# Side-chain changes in a minibinder against a bacterial pectinesterase

The target was a bacterial pectinesterase, an enzyme that removes methyl esters from pectin. The site consisted mostly of loops, with aromatic side chains set among charged ones.

Target sequence: MNTLTVDQSGKGHYCSIQEALDAVPYAEQAMIIIEQGVYHEKLFCDKRNVHLVGRGEVVISNSDGAKEKIDVLPKRGTFRSYTAFFSGEFLRMEHVTIQNNAGAGSEAGQGVALYLDVDCSYLTDVRLLGCQDTLFVAPLPEREREANGFYGPRCFAKRKLNTLFFDQGYIQGDVDFIFGGADALFRHTEICSSATGFVTAPSTCKKDIGLVFDHCTFTAKESVPPESVYLMRPWREEGKAAFLSCTLGDHINKKLRIDWPGHEGLGEGTLSCHQCHYTDQGRTDKAFELSSIQAISLLDAIEQRCKVFHQSLYGDV

Starting 63-residue minibinder: MDVDYDNMRRSLEGSAALRAKLADFLKEVFGDDSITPDNVVETLFERYKALSEDDVRQFLRAL

In silico complex, binder last:
């Protein structure tokens, strides 16, 4: 396994993260150790097997919003707005913050902090900061709803099932800030709303599991009004999100789910809960409640899909 | 490479912007000044048949 070091002081192999990523041999596994600092970079990585490890406070920051005109297209678009893009077969990332500073969606449009189109990802102690569309977990939907809607590095990609295990982290945003079609398990993670909006917008394929939040805490910035945030509005008709043993702040609307504008009543998207509580207002609506058997089965399925208990990826090389 | 060629053709047919960018790119890659946005889909899929993985990666990264 190649180990590369990034240090803005010049003491490492590279001063920039992108230089280290570019130096990774495509066919080999590489570890990149990133020394503390604020890295003003827009990252592109299509290497097959990469492990990023932050030391101290590491912040990767860029400010690309979807509304900016940068070429012949009317605007940059969502899928070119990323601060960091990863594709490939395996990604492990630890102890970093990834930030899109473009600002509120009303001004800047969508601003992706992390764009994942990796077969299997493990993220531990990762912080994602943005407003609209903070975390995208590919695949893209089969069809776009508007011309050039998927313009970006994966517009030609085969739509494949990806998995993500996101553990002991933090995700901040306001509108649709966790979206996409992957099977993803979020665990022991704080999900923080910075304004009125929607936490998830899954585009799950019919046969897939979707987004599962286990022992997560849903919080809000002080300015966020009560009941101003929905847990879900499905980006496609089959979108799925499940919330298991989660704690919900009072900003979470008691309806939990709302339809996408223009697609009211057309979808079969599924929101599921099991043993979720509001911090000081009791349990979620029983209409969404899974049985204990259903919840155990779902948790077992997503854990197996995301390979949570297969330590070979953590210790091999 | 994980490009879906049916998806690629469909995306190109639906996007004048993608066709324009791809035409410019293929002119350089193949050294073929006859390539235009209007003929790029046919030229790629019927005449050249494919791009190398490295060329596809370069094109997509530049989008």

In the starting complex, binder helices 1 and 4 gathered around target Phe156, and helix 2 lay against target Leu73 and Tyr151. The binder's N-terminal loop made backbone hydrogen bonds with target Phe156 and Lys158. All structures and effects on binding were computed rather than measured, so they are plausible estimates at best.

## 1. p.Met8Phe

Summary for p.Met8Phe: a large predicted setback relative to the starting design. Both the methionine and its replacement in helix 1 rested on target Phe156. However, binder Leu12 left that ring, binder Asn7 lost its hydrogen bond to the backbone of target Ala157, and the backbone of binder Leu63 lost its bond to target Arg80. A rigid ring may have fitted less easily than flexible methionine.

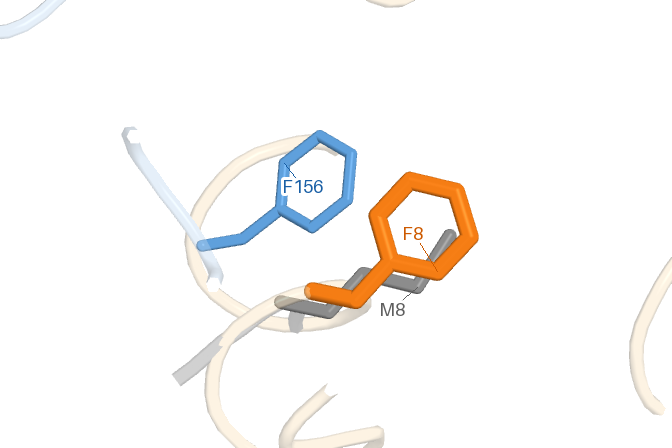
Binder change p.Met8Phe beside target Phe156, with the old side chain gray, the new one orange and the target blue. These views use one predicted model apiece and draw its polar contacts as dashes; a bond that most other predictions lack is treated as absent in the text.

## 2. p.Lys21Leu

When p.Lys21Leu was put into the binder, predicted affinity fell. Lys21 in helix 2 had formed a salt bridge with target Asp71, despite lying near the positive target Arg80. Leucine instead touched target Val72, Leu73 and Tyr151, and the bridge from binder Arg57 to target Asp46 also disappeared. The added hydrophobic contact apparently did not repay the lost charge pairs.

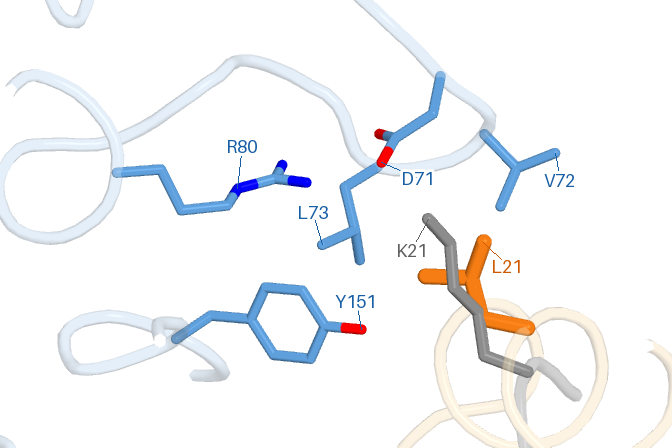
Change p.Lys21Leu among target Asp71, Val72, Leu73, Arg80 and Tyr151.

## 3. p.Leu18Phe

Were p.Leu18Phe adopted, the target would be expected to be held more weakly. Leu18 in helix 2 had leaned on target Tyr151, and phenylalanine also reached target Phe156. Binder Leu12 lost contact with Phe156, and binder Asp2 lost its salt bridge to target Arg154, suggesting that the extra reach disturbed the surrounding fit.

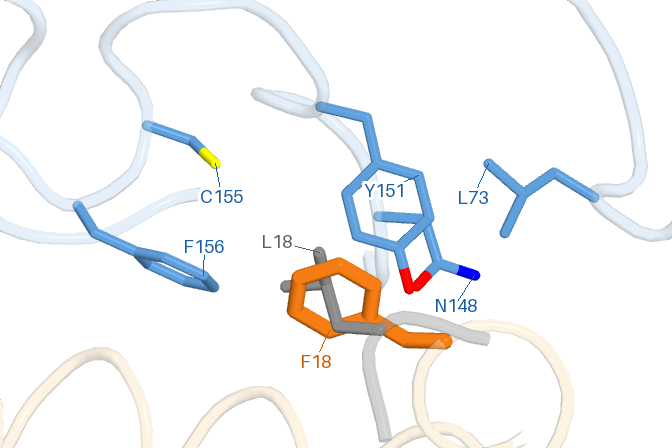
Change p.Leu18Phe near target Asn148, Tyr151 and Phe156.

## 4. p.Gln58Ala

Against the target, p.Gln58Ala made for an essentially unchanged binder in the prediction. Neither residue at this helix 4 position kept a steady contact with the target, which probably explains the tolerance. The starting design remained the current lead.

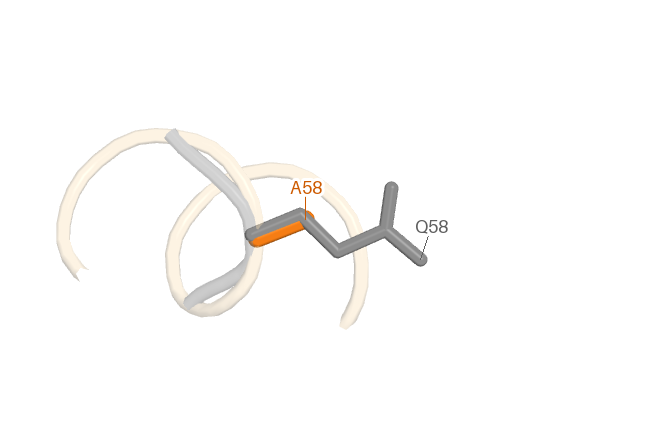
Change p.Gln58Ala, with no target residue near enough to draw.

## 5. p.Met8Gln, p.Leu12Phe, p.Ala17Ile and p.Leu63Ile

Summary for p.Met8Gln, p.Leu12Phe, p.Ala17Ile and p.Leu63Ile together: a large computed setback. Binder Met8 and Leu12 had touched target Phe156, binder Ala17 had met target Leu73, and the binder's terminal Leu63 had covered target Tyr151 and Gly152. The variant could not be placed reliably on the target, so its contacts were unknown and no single change could be blamed.

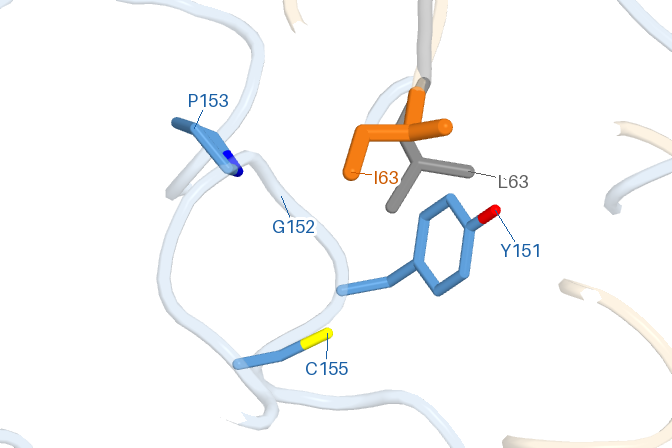
Change p.Leu63Ile with target Tyr151, Gly152, Pro153 and Cys155.

## 6. p.Arg10Trp

With p.Arg10Trp in the binder, modelled affinity fell sharply. Arg10 in helix 1 had lain against target Arg143 despite their shared charge, whereas tryptophan only grazed target Glu144. The salt bridge from binder Arg57 to target Asp46 was among the other losses. Arginines can stack on one another, so this like-charged pair may have been useful.

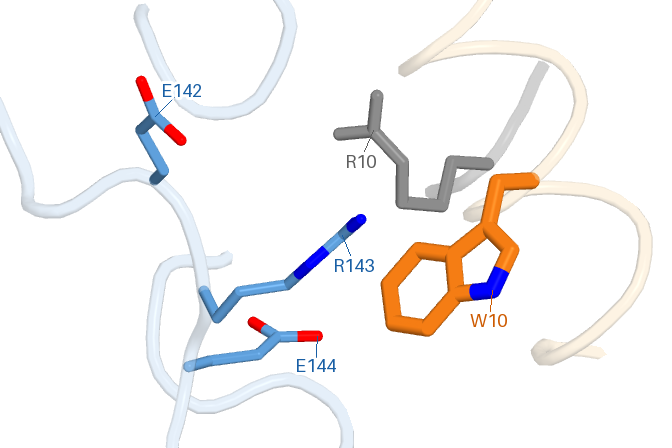
Change p.Arg10Trp beside target Glu142, Arg143 and Glu144.

## 7. p.Leu18Trp

Were p.Leu18Trp adopted, the predicted hold on the target would be much weaker. Tryptophan kept leucine's contact with target Tyr151 and added target Cys155 and Phe156, but binder Leu12 and Phe59 both came away from Phe156. Together with the milder loss for phenylalanine, this suggested that larger rings at position 18 increasingly crowded their neighbors.

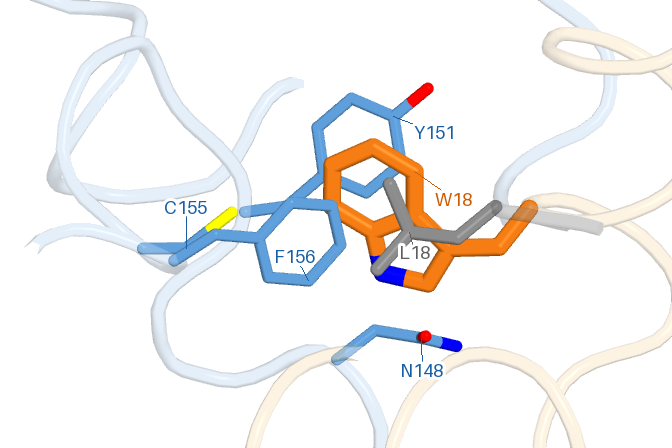
Change p.Leu18Trp among target Asn148, Tyr151, Cys155 and Phe156.

## 8. p.Leu12Phe

Against the target, p.Leu12Phe made for a worse predicted binder. This helix 1 position touched target Phe156 before and after. New contacts appeared elsewhere, including binder Leu63 with that ring, but binder Phe59 left it and binder Ser15 lost its hydrogen bond to target Asn148. The added bulk seemed to rearrange the packing without improving it.

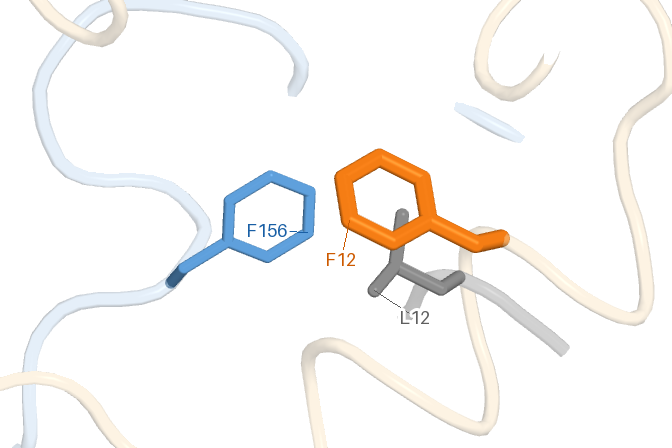
Change p.Leu12Phe next to target Phe156.

## 9. p.Val3Ile, p.Asn7Arg, p.Leu18His and p.Tyr48Lys

Summary for p.Val3Ile, p.Asn7Arg, p.Leu18His and p.Tyr48Lys together: a predicted improvement, and all four entered the current lead. Asn7 in helix 1 had hydrogen-bonded to the backbone of target Cys155 and Ala157. Arginine instead bonded to the backbone of target Glu142, formed a salt bridge with its side chain, and lay along target Phe156 and the like-charged Arg159. Binder His18 preserved the contact with target Tyr151 and added a hydrogen bond to target Asn148.

Binder position 3 still only brushed the target, and position 48 in helix 3 made no lasting contact. The new polar interactions plausibly outweighed losses such as the bridge from binder Arg57 to target Asp46, but none of the changes was tested alone.

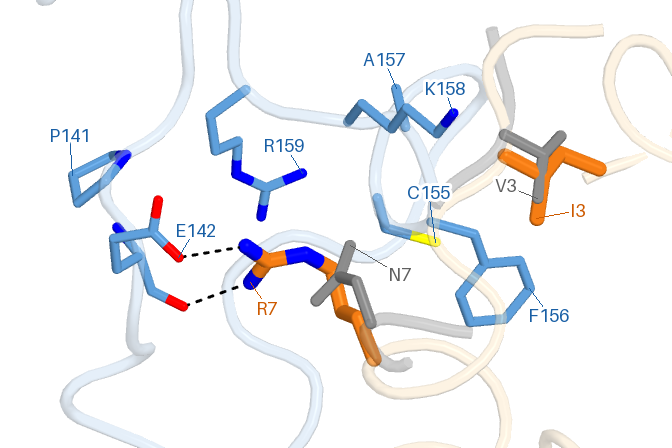
Changes p.Asn7Arg and p.Val3Ile near target Glu142, Phe156, Lys158 and Arg159.

## 10. p.Arg7Asp, p.Ser11Tyr, p.Phe59Ile and p.Leu63Phe

When p.Arg7Asp, p.Ser11Tyr, p.Phe59Ile and p.Leu63Phe went into the current lead, predicted affinity dropped steeply. Binder Arg7, Ser11 and Phe59 had all touched target Phe156, while binder Leu63 had met target Tyr151 and Gly152. No dependable arrangement of the complex emerged. Aspartate might have repelled target Glu142, but that effect could not be separated from the others.

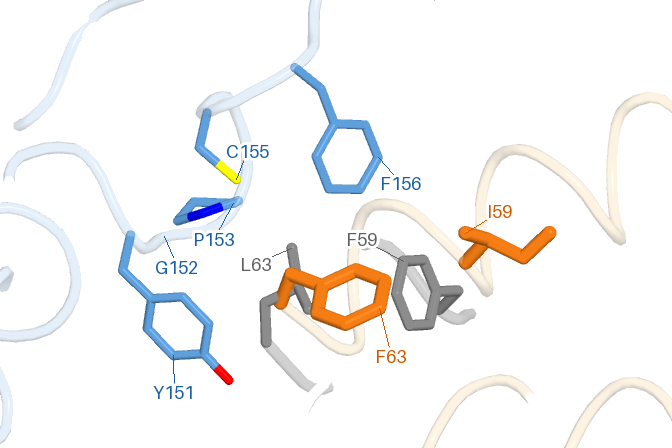
Changes p.Leu63Phe and p.Phe59Ile with target Tyr151, Gly152 and Phe156.

## 11. p.Met8Leu

Were p.Met8Leu adopted, the target would be held more weakly, according to the prediction. Leucine retained the contact with target Phe156, and binder Leu63 gained one, so the contacts did not explain the decline. Since phenylalanine had also fared poorly here, the position may favor methionine's unbranched shape.

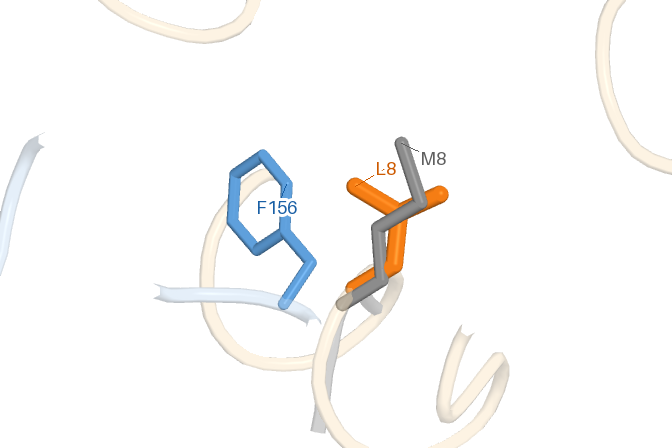
Change p.Met8Leu beside target Phe156.

## 12. p.Arg61Val

Against the target, p.Arg61Val made for a far worse modelled binder. Arg61 in helix 4 had rested on target Phe44 and formed a salt bridge with target Asp22. Valine kept only the Phe44 contact, and binder Phe59 left target Phe156. Binder Arg57 regained its bridge to target Asp46, but this apparently could not replace the pairing with Asp22.

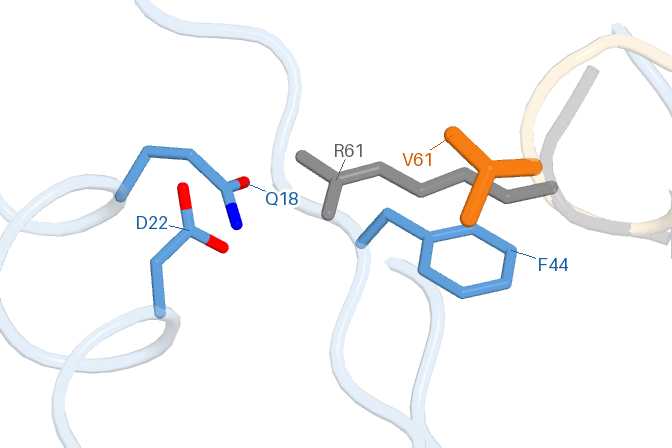
Change p.Arg61Val near target Gln18, Asp22 and Phe44.

## 13. p.Phe59Tyr

Summary for p.Phe59Tyr: a computed improvement, carried into the current lead. The helix 4 ring stayed against target Phe156. Binder His18 now touched Phe156 too, although it lost its hydrogen bond to target Asn148, and binder Lys21 left target Tyr151. The added hydroxyl had no evident partner on the target, so a subtle adjustment of packing was only a possible explanation.

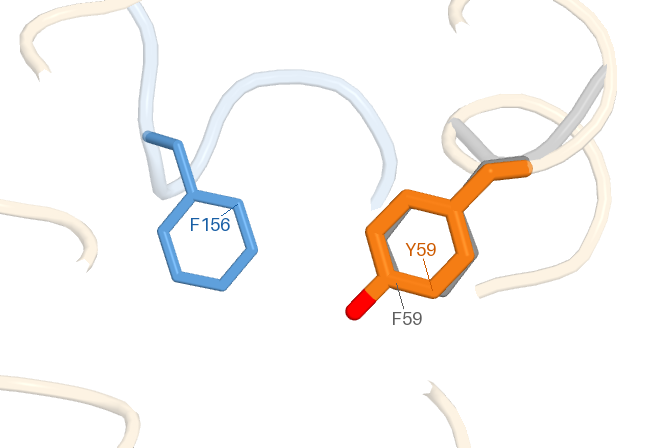
Change p.Phe59Tyr next to target Phe156.

## 14. p.Ile3Glu

Once p.Ile3Glu was in the binder, predicted affinity fell greatly. Ile3 in the N-terminal loop had only skimmed target Phe156 and Lys158, yet the variant had no trustworthy placement on the target. Such light contacts did not explain the loss. The charge may have unsettled a loop already carrying binder Asp2 and Asp4.

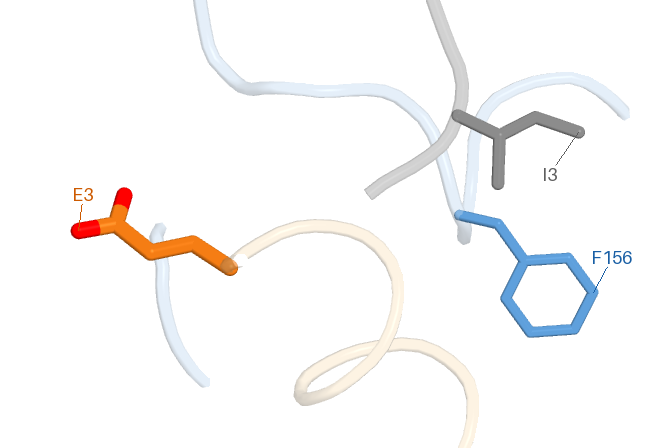
Change p.Ile3Glu near target Phe156, with the variant laid onto the earlier design's pose.

## 15. p.Ser11Ile

With p.Ser11Ile adopted, the target was expected to be held more tightly, and the change joined the current lead. Both residues touched target Phe156 from helix 1, and no contacts shifted elsewhere. Isoleucine probably offered the ring a better nonpolar surface than small, polar serine.

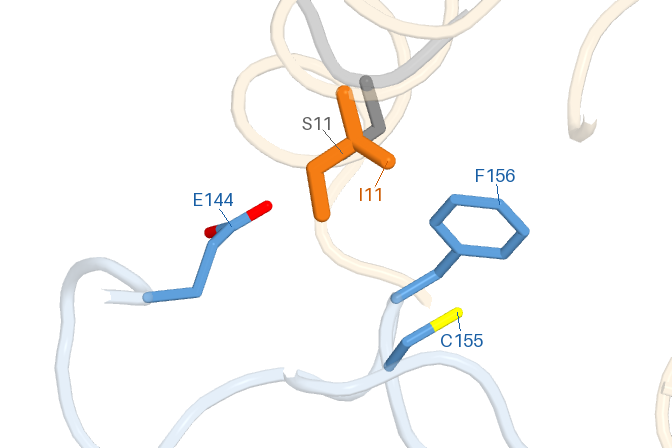
Change p.Ser11Ile among target Glu144, Cys155 and Phe156.

## 16. p.Arg10Pro, p.Ile11Arg, p.Arg61Lys and p.Leu63Phe

Against the target, p.Arg10Pro, p.Ile11Arg, p.Arg61Lys and p.Leu63Phe made for a much worse predicted binder. In the current lead, binder Arg10 had touched target Arg143, bonded to the backbone of target Glu142 and paired with target Glu144. Proline, which tends to disrupt helices, did none of this, although binder Arg11 took over the Glu144 bridge while touching target Phe156.

Binder Lys61 stayed on target Phe44 but lost the bridge to target Asp22 despite its positive charge. Binder Phe63 added target Cys155 to leucine's contacts. The lost polar interactions may have mattered, but each change's share was unresolved.

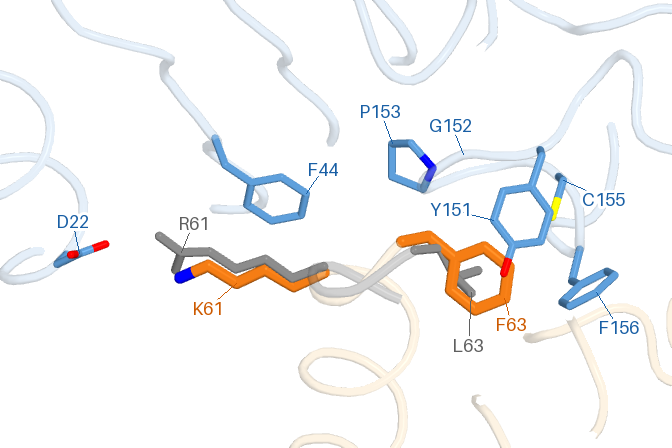
Changes p.Leu63Phe and p.Arg61Lys with target Asp22, Phe44, Tyr151, Cys155 and Phe156.

## 17. p.Ala17Ile

Summary for p.Ala17Ile: a roughly neutral change in predicted binding. Both side chains met target Leu73 from helix 2, and the larger one found no new partner. The position seemed to tolerate bulk without rewarding it, and alanine was kept.

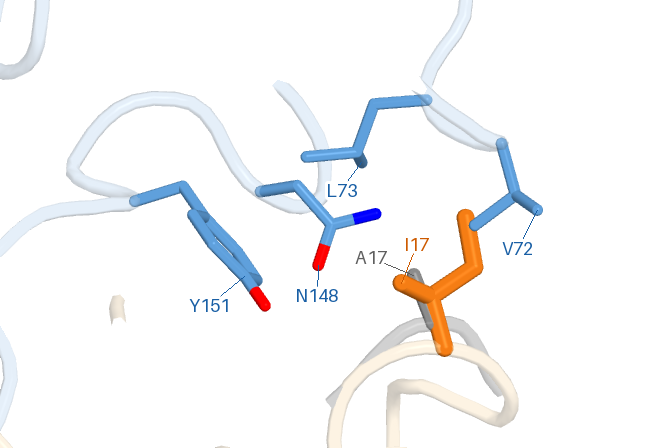
Change p.Ala17Ile near target Val72, Leu73, Asn148 and Tyr151.

## The final design and what the target favors

The best design was variant 15, predicted to be far better than the start and modelled with a confident interface. It carried p.Val3Ile, p.Asn7Arg, p.Ser11Ile, p.Leu18His, p.Tyr48Lys and p.Phe59Tyr.

Final sequence: MDIDYDRMRRILEGSAAHRAKLADFLKEVFGDDSITPDNVVETLFERKKALSEDDVRQYLRAL

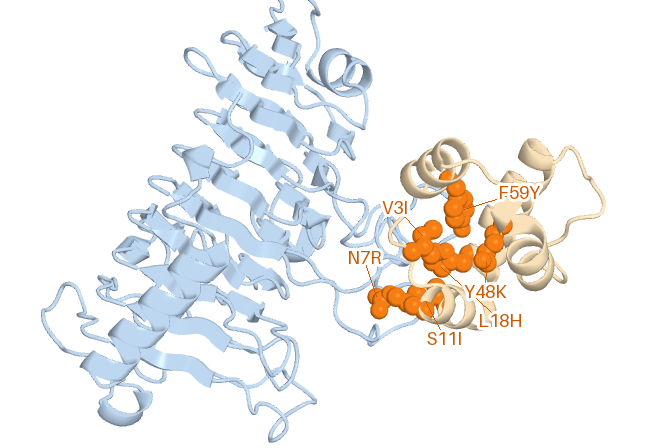
The whole final complex, with the target pale blue, the binder pale orange and side chains that differ from the start as orange spheres.

The predictions favored a close fit around target Phe156, supplied by binder Met8, Ile11, His18, Tyr59 and Leu63, with His18 and Leu63 also covering target Tyr151. Single changes supported flexible methionine at 8, nonpolar isoleucine at 11 and tyrosine at 59.

Around this center, they favored binder Arg10 against target Arg143 and Glu144, and binder Arg61 against target Asp22 and Phe44. Binder Arg7, introduced only as part of a group, ended up hydrogen-bonded to the backbone of target Pro141, Glu142 and Cys155, without its earlier salt bridge. Binder Asp2 and Asp4 maintained the backbone pairing with target Lys158 and Phe156.

The predictions argued against phenylalanine or leucine at binder position 8, phenylalanine at 12, and phenylalanine or tryptophan at 18. They also disfavored glutamate at 3 and the hydrophobic replacements tried for binder Arg10, Lys21 and Arg61. Touching more of the target was not enough to improve predicted binding, and it often came at the cost of existing contacts.